# Designing a minibinder against a cyclophilin-like fold protein from Providencia

A tryptophan on a surface loop is the landmark of this site on a cyclophilin-like fold protein from Providencia. A phenylalanine and a tyrosine keep it company, and charged side chains border this aromatic patch. The binder is a helical miniprotein of 72 residues. Every structure and every verdict on binding here is computed, and none has been checked by experiment.

The target sequence, possibly one domain of a larger protein: MRKLMQALSLIVLLSSSDLFAEGDVMLKIQLETSSGEIATATLIDNQPAKDFYNSLPLTLTLSDFADTEKQARGLPNSLNTKESPKGYQPKSGDLAHYKPWNNFIIFYNDDNFANGLVLLGHLDNNIVIFSQKGDITVTMTKITP

The starting binder: DLIEALFAILDRIAPHMTESDADNFREMKESIQEQKEKVEETGDEEDLEDLENQEAQFVKFASHEIKEYLAQ

Predicted structure:
């Protein structure tokens, strides 16, 4: 009787953990500048965003591209964009990837639709950190649930 | 063609760019040239689409740089 009840309790705990581990957790990251400024971002549920998340921690020096975005080439691993849409229209605060350059992008202004552009996520706060002209070095780390 | 004309224009205004913009210009030019060679080698539609995407982004960059130069 006791051994059967203990085994049943263990089975319930394992089943419960599986149910709560899937589908309800958004992947979040911290971005910290070399001067100690901090922002957070929430990644969307797609394969390139998961691949990006799994490449962290990562330090990049972002430079201005036009007057809409900060970007850096040299992601350490290619992101799997095989099932991604052909492109999308970026909005201020988006984290993105441009396939041909294997780069990481933070938008600080809206822009027109761009083929090859892949949404990864969106800043939760502190976009002003990235909208000032000039290079910015950022370290990105996982925020574990 | 338009891309080669923009390369020539940006080559002339490069001394007026920031270091980061000049580096971006050089990297985009190299990337487009490499992709042109890849398209010629493979003939693949995906490689051609990637070239066209890169050229569109370069036009965006070049338009911004030219506008900034003319505004000075």
């Amino acid at each position: 009787m006791r051994k059967l009840m203990q085994a049943l309790s263990l089975i319930v705990l394992l089943s419960s953990s599986d149910l709560f581990a899937e589908g309800d957790v958004m992947l979040k990251i911290q971005l910290e500048t070399s001067s100690g400024e901090i922002a957070t971002a929430t990644l969307i549920d797609n394969q390139p965003a998961k691949d990006f998340y799994n490449s962290l921690p990562l330090t990049l020096t972002l430079s201005d591209f036009a007057d809409t975005e900060k970007q850096a080439r040299g992601l350490p691993n290619s992101l799997n964009t095989k099932e991604s849409p052909k492109g999308y229209q970026p909005k201020s605060g988006d984290l993105a990837h441009y396939k041909p350059w294997n780069n990481f992008i933070i938008f600080y202004n809206d822009d027109n639709f761009a083929n090859g552009l892949v949404l990864l996520g969106h800043l939760d706060n502190n976009i002003v950190i990235f909208s000032q002209k000039g290079d910015i070095t950022v370290t990105m780390t996982k925020i574990t649930p | 063609d338009l891309i080669e004309a923009l390369f020539a224009i940006l080559d002339r205004i490069a001394p007026h760019m920031t270091e980061s913009d000049a580096d971006n210009f050089r990297e985009m030019k190299e990337s487009i040239q490499e992709q042109k060679e890849k398209v010629e080698e493979t003939g693949d539609e995906e490689d051609l689409e990637d070239l066209e995407n890169q050229e569109a982004q370069f036009v965006k960059f070049a338009s911004h740089e030219i506008k900034e130069y003319l505004a000075q």

The tryptophan is the target's W101, and its companions are F65 and Y98. At the start, the binder's second helix lays M28 against F65 and W101, while its E27 pairs with the target's R73. The third helix supplies Q57 against Y98 and W101, F61 against F65, and K60 beside the target's acidic E69 and D111. Each design is compared with the parent, meaning the best design up to that point, and edits always refer to binder residues.

1. With Q57R, the modelled interface improves. The glutamine already rests against the target's Y98 and W101. Arginine keeps both contacts, reaches F65 as well, and forms a salt bridge with the target's E69. Its long stem and flat, charged tip probably suit a spot where aromatic rings lie next to an acid. This design becomes the parent.

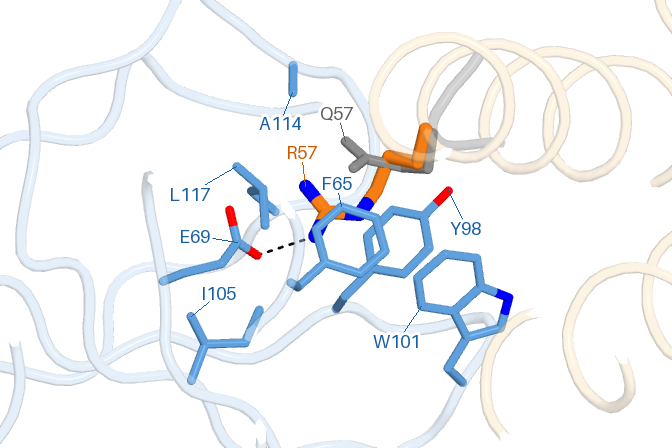
The Q57R edit near target residues F65, E69, Y98 and W101, with the old side chain in gray, the new one in orange and the target's residues in blue. Here and below, any dashes link polar atoms that lie close in one sampled model; the text follows the consensus of the predictions, so the two can differ.

2. The combination N53S, R57Q and K60L is predicted to bind more weakly. S53 retains the backbone hydrogen bond to the target's Y98 and adds hydrogen bonds to Y98 and the backbone of N115. Glutamine at 57, however, gives up F65 and E69. Leucine at 60 makes no lasting contact, whereas the lysine lay along the target's F65, A66 and T68, hydrogen-bonded to T68 and paired with E69 and D111. Stripping positive charge from this acidic edge is the likely cost, though the edits cannot be weighed separately. The parent is kept.

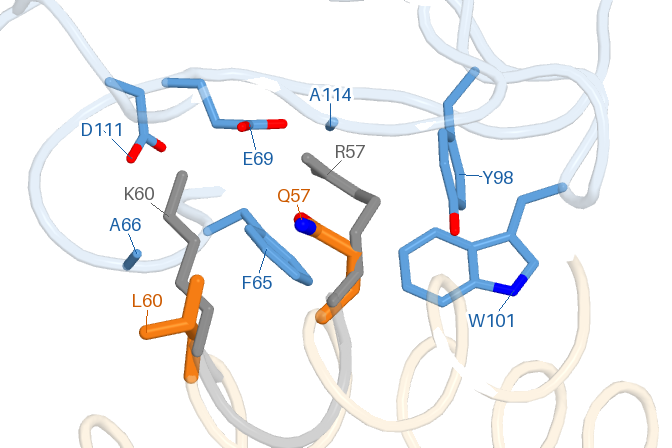
The R57Q and K60L edits, with target residues including F65, E69, Y98 and D111.

3. N24E makes the modelled interface deteriorate. In the parent, the asparagine only grazes the target's D64, F65, Q71 and R73. Glutamate lies against F65, hydrogen-bonds to Q71 and forms a salt bridge with R73, all of which looks favorable, so the contacts do not explain the result. One possibility is that the binder's E27 already pairs with R73, and a further acid so close brings more repulsion than benefit. The edit is not taken up here.

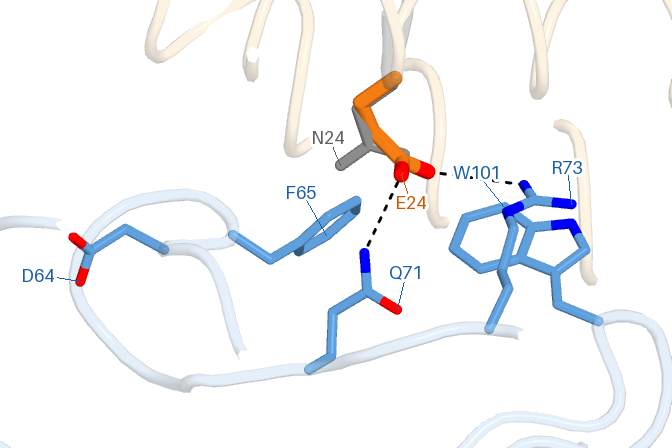
The N24E edit beside target residues D64, F65, Q71 and R73.

4. Together, E49D, R57H and F61R are predicted to bind far more weakly. The binder can no longer be placed reliably, so only the old contacts can guide us. In the parent, E49 pairs with the target's K86, R57 spans the aromatic patch to E69, and F61 leans on F65. Aspartate shortens the first side chain, histidine has neither arginine's reach nor its dependable charge, and the new arginine puts a charge where two rings met. Any of these could contribute, and all are dropped.

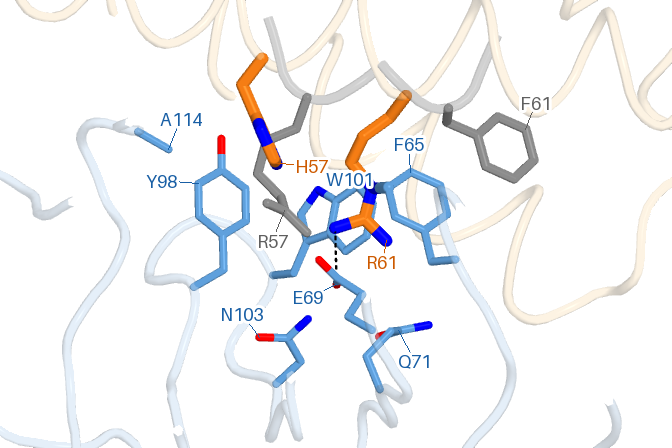
The R57H and F61R edits, shown with target residues including F65, E69, Y98 and W101.

5. E52Q leaves the modelled interface essentially unchanged. Position 52 is on the third helix, next to the contacting N53, but neither glutamate nor glutamine engages the target steadily from there. Removing this charge seems to matter little, and the parent stays.

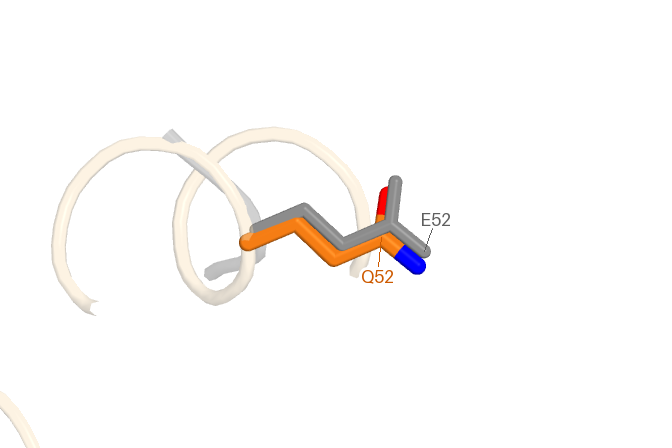
The E52Q edit, with no target residue near enough to be drawn.

6. After K60Y, the modelled interface deteriorates sharply. No dependable bound arrangement emerges, and this time a single edit is responsible. Lysine offers a slender stem to the target's F65 and A66, and a charged tip to T68, E69 and D111. Tyrosine can form hydrogen bonds, but it is neutral and bulky and cannot replace the salt bridges. Taken with the leucine in design 2, this suggests that the position needs a flexible, positive side chain. K60 is retained.

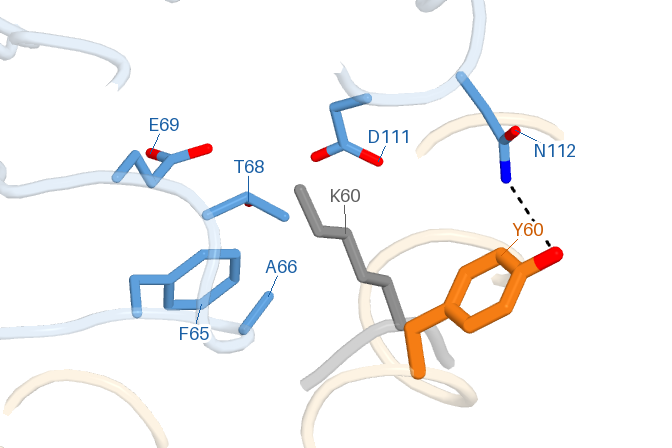
The K60Y edit among target residues F65, A66, T68, E69 and D111.

7. A8E, Q35R and R57Q together are predicted to bind about as tightly as the parent. Position 8, on the first helix, stays clear of the target. Glutamine at 57 again loses F65 and E69, and the binder's Q54 loses its backbone hydrogen bond to Y98. Meanwhile R35 finds a hydrogen bond to the backbone of the target's P100, the binder's S31 and I32 settle against W101, and N24 hydrogen-bonds to R73. These gains along the second helix may offset the losses, so R57 looks helpful without being indispensable. None of the edits is carried forward.

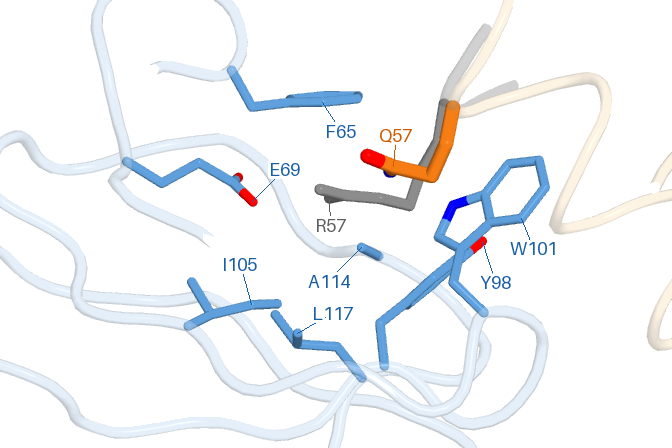
The R57Q edit, with target residues including F65, E69, Y98 and W101.

8. Predicted binding is much weaker with E27R, N53E and R57I. The binder's position on the target becomes uncertain, leaving no new contacts to read. E27R puts a positive charge where an acid paired with the target's R73. N53E introduces a charge by Y98 and N115, and the short, branched isoleucine at 57 cannot form a salt bridge with E69. Repulsion from R73 is a plausible factor, but nothing isolates it. The parent stands.

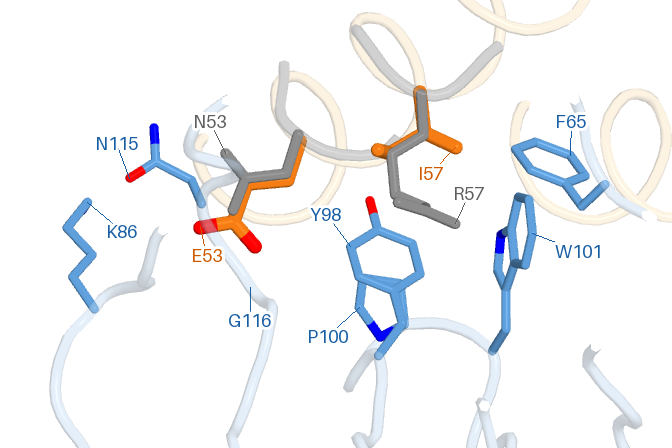
The R57I and N53E edits near target residues including K86, Y98, W101 and N115.

9. With N24E, E27F and S63T, the modelled interface improves greatly. E24 makes the same contacts as in design 3, with the target's F65, Q71 and R73. F27 gives up the old salt bridge but keeps R73 against its side chain and also reaches W101. The binder's S31 now touches and hydrogen-bonds to W101, while its T63 stays off the target. Peripheral links from the binder's S20 to D135 and from its E68 to K133 disappear, and E68 ends up near the target's like-charged D67.

Since N24E alone was unfavorable, its companions must make the difference, and E27F is the likelier candidate because it sits in the interface. A reasonable reading is that E24 takes over the pairing with R73, freeing position 27 for a ring that suits both an arginine and a tryptophan. No design separates E27F from S63T, however. All three edits pass into the new parent.

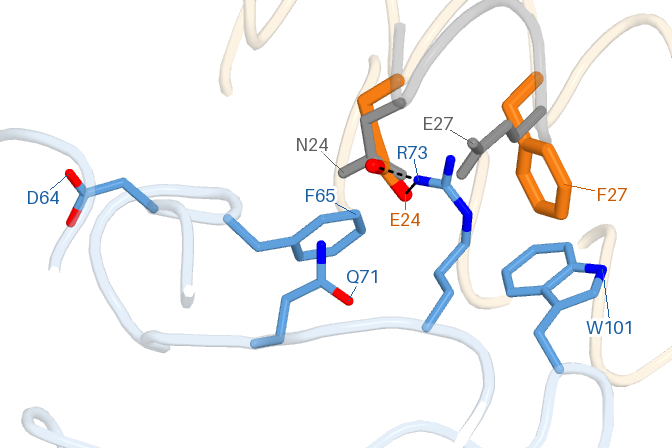
The N24E and E27F edits with target residues F65, Q71, R73 and W101.

10. N53F makes no appreciable difference to predicted binding. The backbone hydrogen bond to the target's Y98 survives, and the ring extends the contact from N115 to K86, P100 and G116. The contacts do not show why this brings no gain, though a patch made partly of polar loop residues may offer little to a hydrophobic ring. The parent keeps N53.

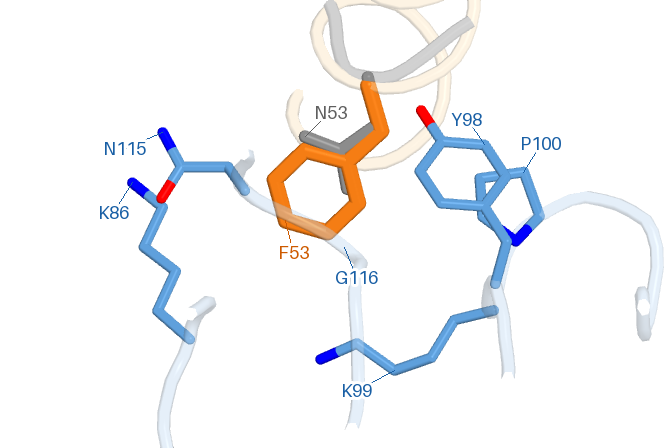
The N53F edit beside target residues K86, Y98, P100, N115 and G116.

11. The single edit M28W causes a large deterioration in the modelled interface. Tryptophan touches the target's F65 and W101, just as methionine does, but the binder's E24 loses F65 and its R57 loses W101. A rigid double ring is probably too large for this central spot and disturbs its neighbors, whereas methionine can bend to fit between the target's rings. M28 stays.

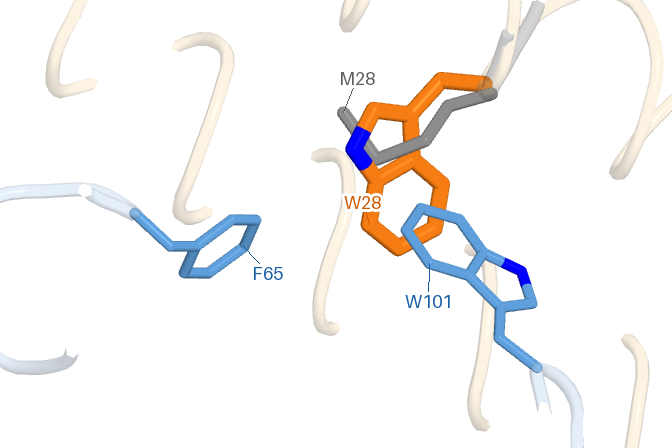
The M28W edit with target residues F65 and W101.

12. With E30K, predicted binding holds about level. Although position 30 lies on the second helix beside S31, neither side chain makes a persistent contact with the target. That probably explains why even a charge reversal is tolerated. The edit is not kept.

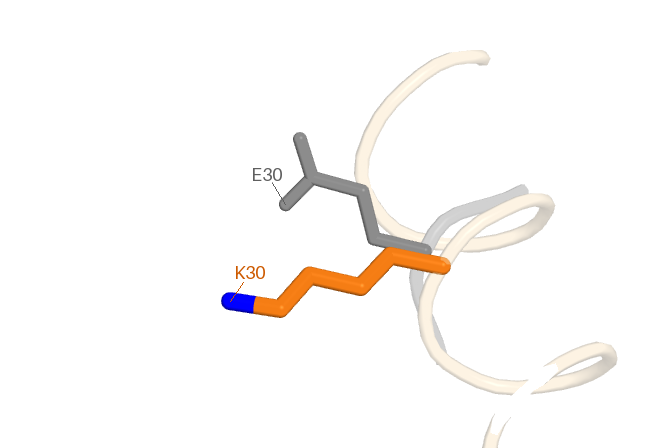
The E30K edit, which has no target residue close enough to show.

13. The design carrying F27V, E49N and F61A is predicted to bind much more weakly. Valine still meets the target's R73 but no longer reaches W101. N49 loses the salt bridge with K86 and only brushes N115, and A61 still touches F65 but has much less surface to offer. The binder's S31 also parts from W101, and E24 from F65. A restored salt bridge between the binder's E68 and the target's K133 does not compensate. Thinner cover over the aromatic patch and the lost pairing with K86 may both count, and the parent is retained.

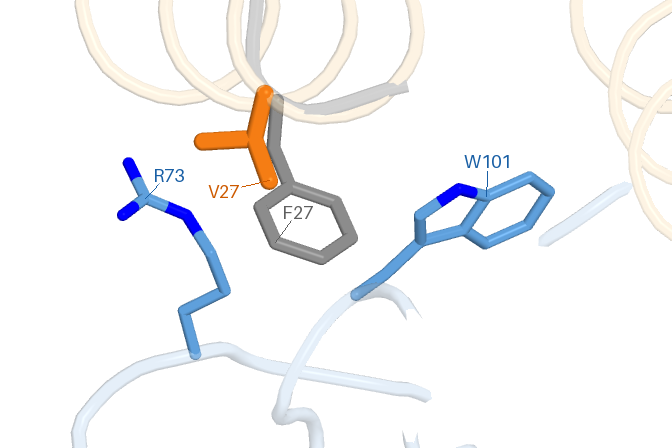
The F27V edit near target residues R73 and W101, with the old binder laid onto the new pose.

14. Under R57L, H64K and E68K, the modelled interface deteriorates markedly. Leucine keeps contact with the target's F65, Y98 and W101 but cannot pair with E69. The binder's K64 gains a salt bridge with the target's D67, yet loses A66 and comes close to the positive K133. K68 removes the like-charge approach to D67 and makes no steady contact of its own. The binder's S31 also loses W101, and N53 exchanges its backbone hydrogen bond to Y98 for a hydrogen bond to the N115 backbone. The cause cannot be pinned on one edit, and the set is discarded.

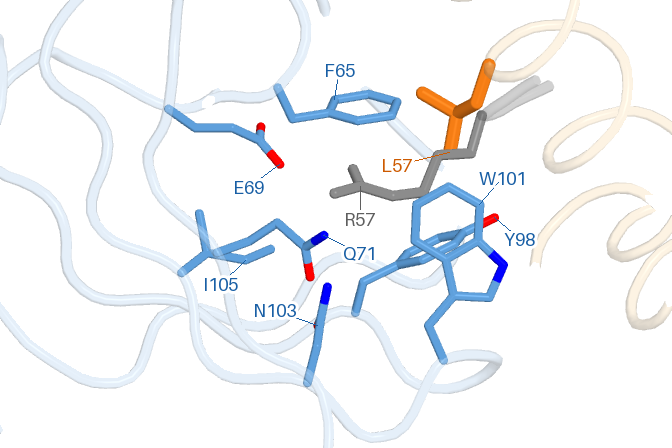
The R57L edit among target residues including F65, E69, Y98 and W101.

15. S31Y, N53T and R57N give a design predicted to bind more weakly. Y31 lies against the target's P100 and W101 but lacks serine's hydrogen bond to the tryptophan. T53 loses the backbone hydrogen bond to Y98 and the contact with N115. The short N57 hydrogen-bonds to Y98 and still touches W101, but it falls short of F65 and E69. New hydrogen bonds from the binder's S20 and Q54 apparently do not cover these losses, so the parent remains.

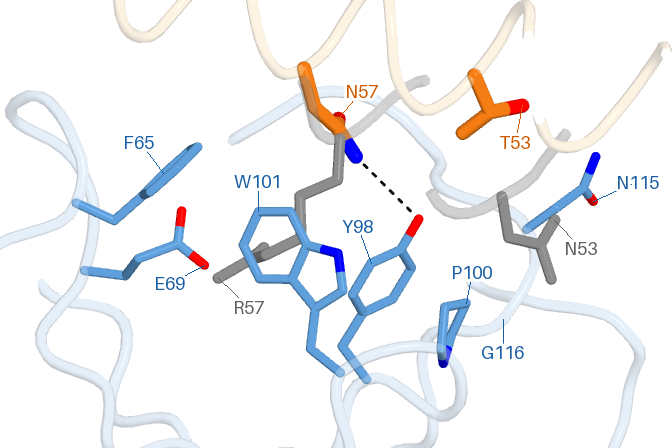
The R57N and N53T edits with target residues including F65, E69, Y98, W101 and N115.

16. The modelled interface deteriorates steeply with E24A, D50N and E68R. Alanine at 24 only skims the target's R73, giving up the salt bridge, the hydrogen bond to Q71 and the contact with F65. N50 rests on P100 as the aspartate did, and R68 makes no steady contact. A hydrogen bond to W101 appears from the binder's Q54, but S31 loses its hold there. E24A is the most obvious suspect, which would fit glutamate being useful once position 27 is phenylalanine, though the other edits also change the binder's charge. These edits are not kept.

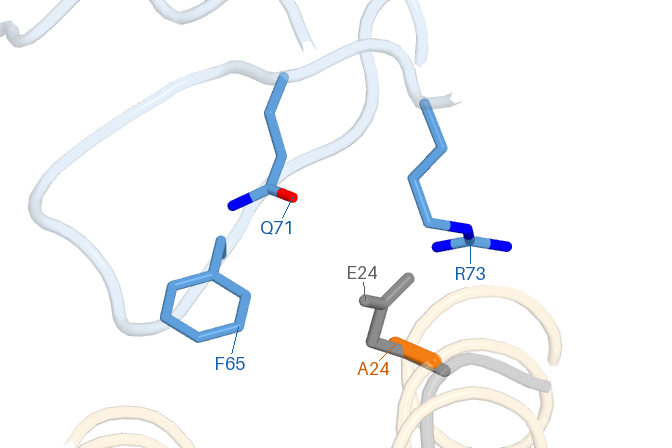
The E24A edit beside target residues F65, Q71 and R73.

The best binder overall is design 9, which carries N24E, E27F, Q57R and S63T relative to the start. Its interface is modelled with confidence, and it is predicted to bind far more tightly than the starting design.

Its sequence: DLIEALFAILDRIAPHMTESDADEFRFMKESIQEQKEKVEETGDEEDLEDLENQEARFVKFATHEIKEYLAQ

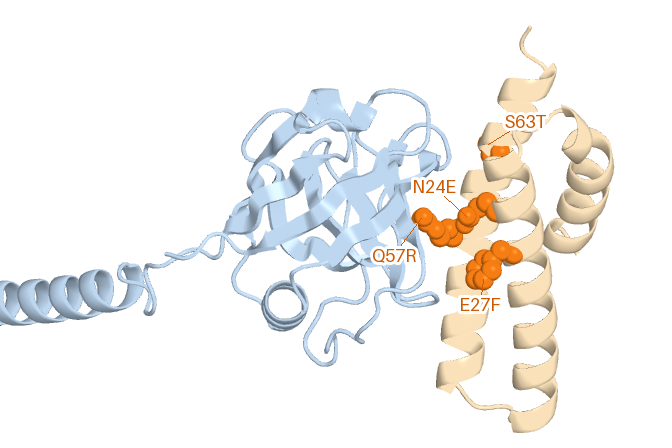
The whole final complex, with the target in pale blue, the binder in pale orange and the side chains that differ from the start as orange spheres.

For this target, the predictions favor close-fitting cover of F65, Y98 and W101, with complementary charges around the edge. On the binder's second helix, that means a flexible hydrophobic residue such as methionine at 28, and an aromatic ring at 27 against R73 and W101 together with glutamate at 24 for Q71 and R73. That glutamate is unfavorable while 27 is still acidic. On the third helix, the clearest preference is lysine at 60, facing E69 and D111, with arginine at 57 helping to link the aromatic patch to E69. The binder's S31 at W101, E49 at K86 and F61 at F65 also look worth keeping, though they were only ever changed in combination.

The predictions argue against tryptophan at 28, neutral replacements at 60 and, less directly, a positive charge at 27 facing R73. Charge changes at the non-contacting positions 30 and 52 gain nothing, and neither does a larger ring at 53. Extra contacts appear to help only when they suit both the target and the neighboring binder side chains.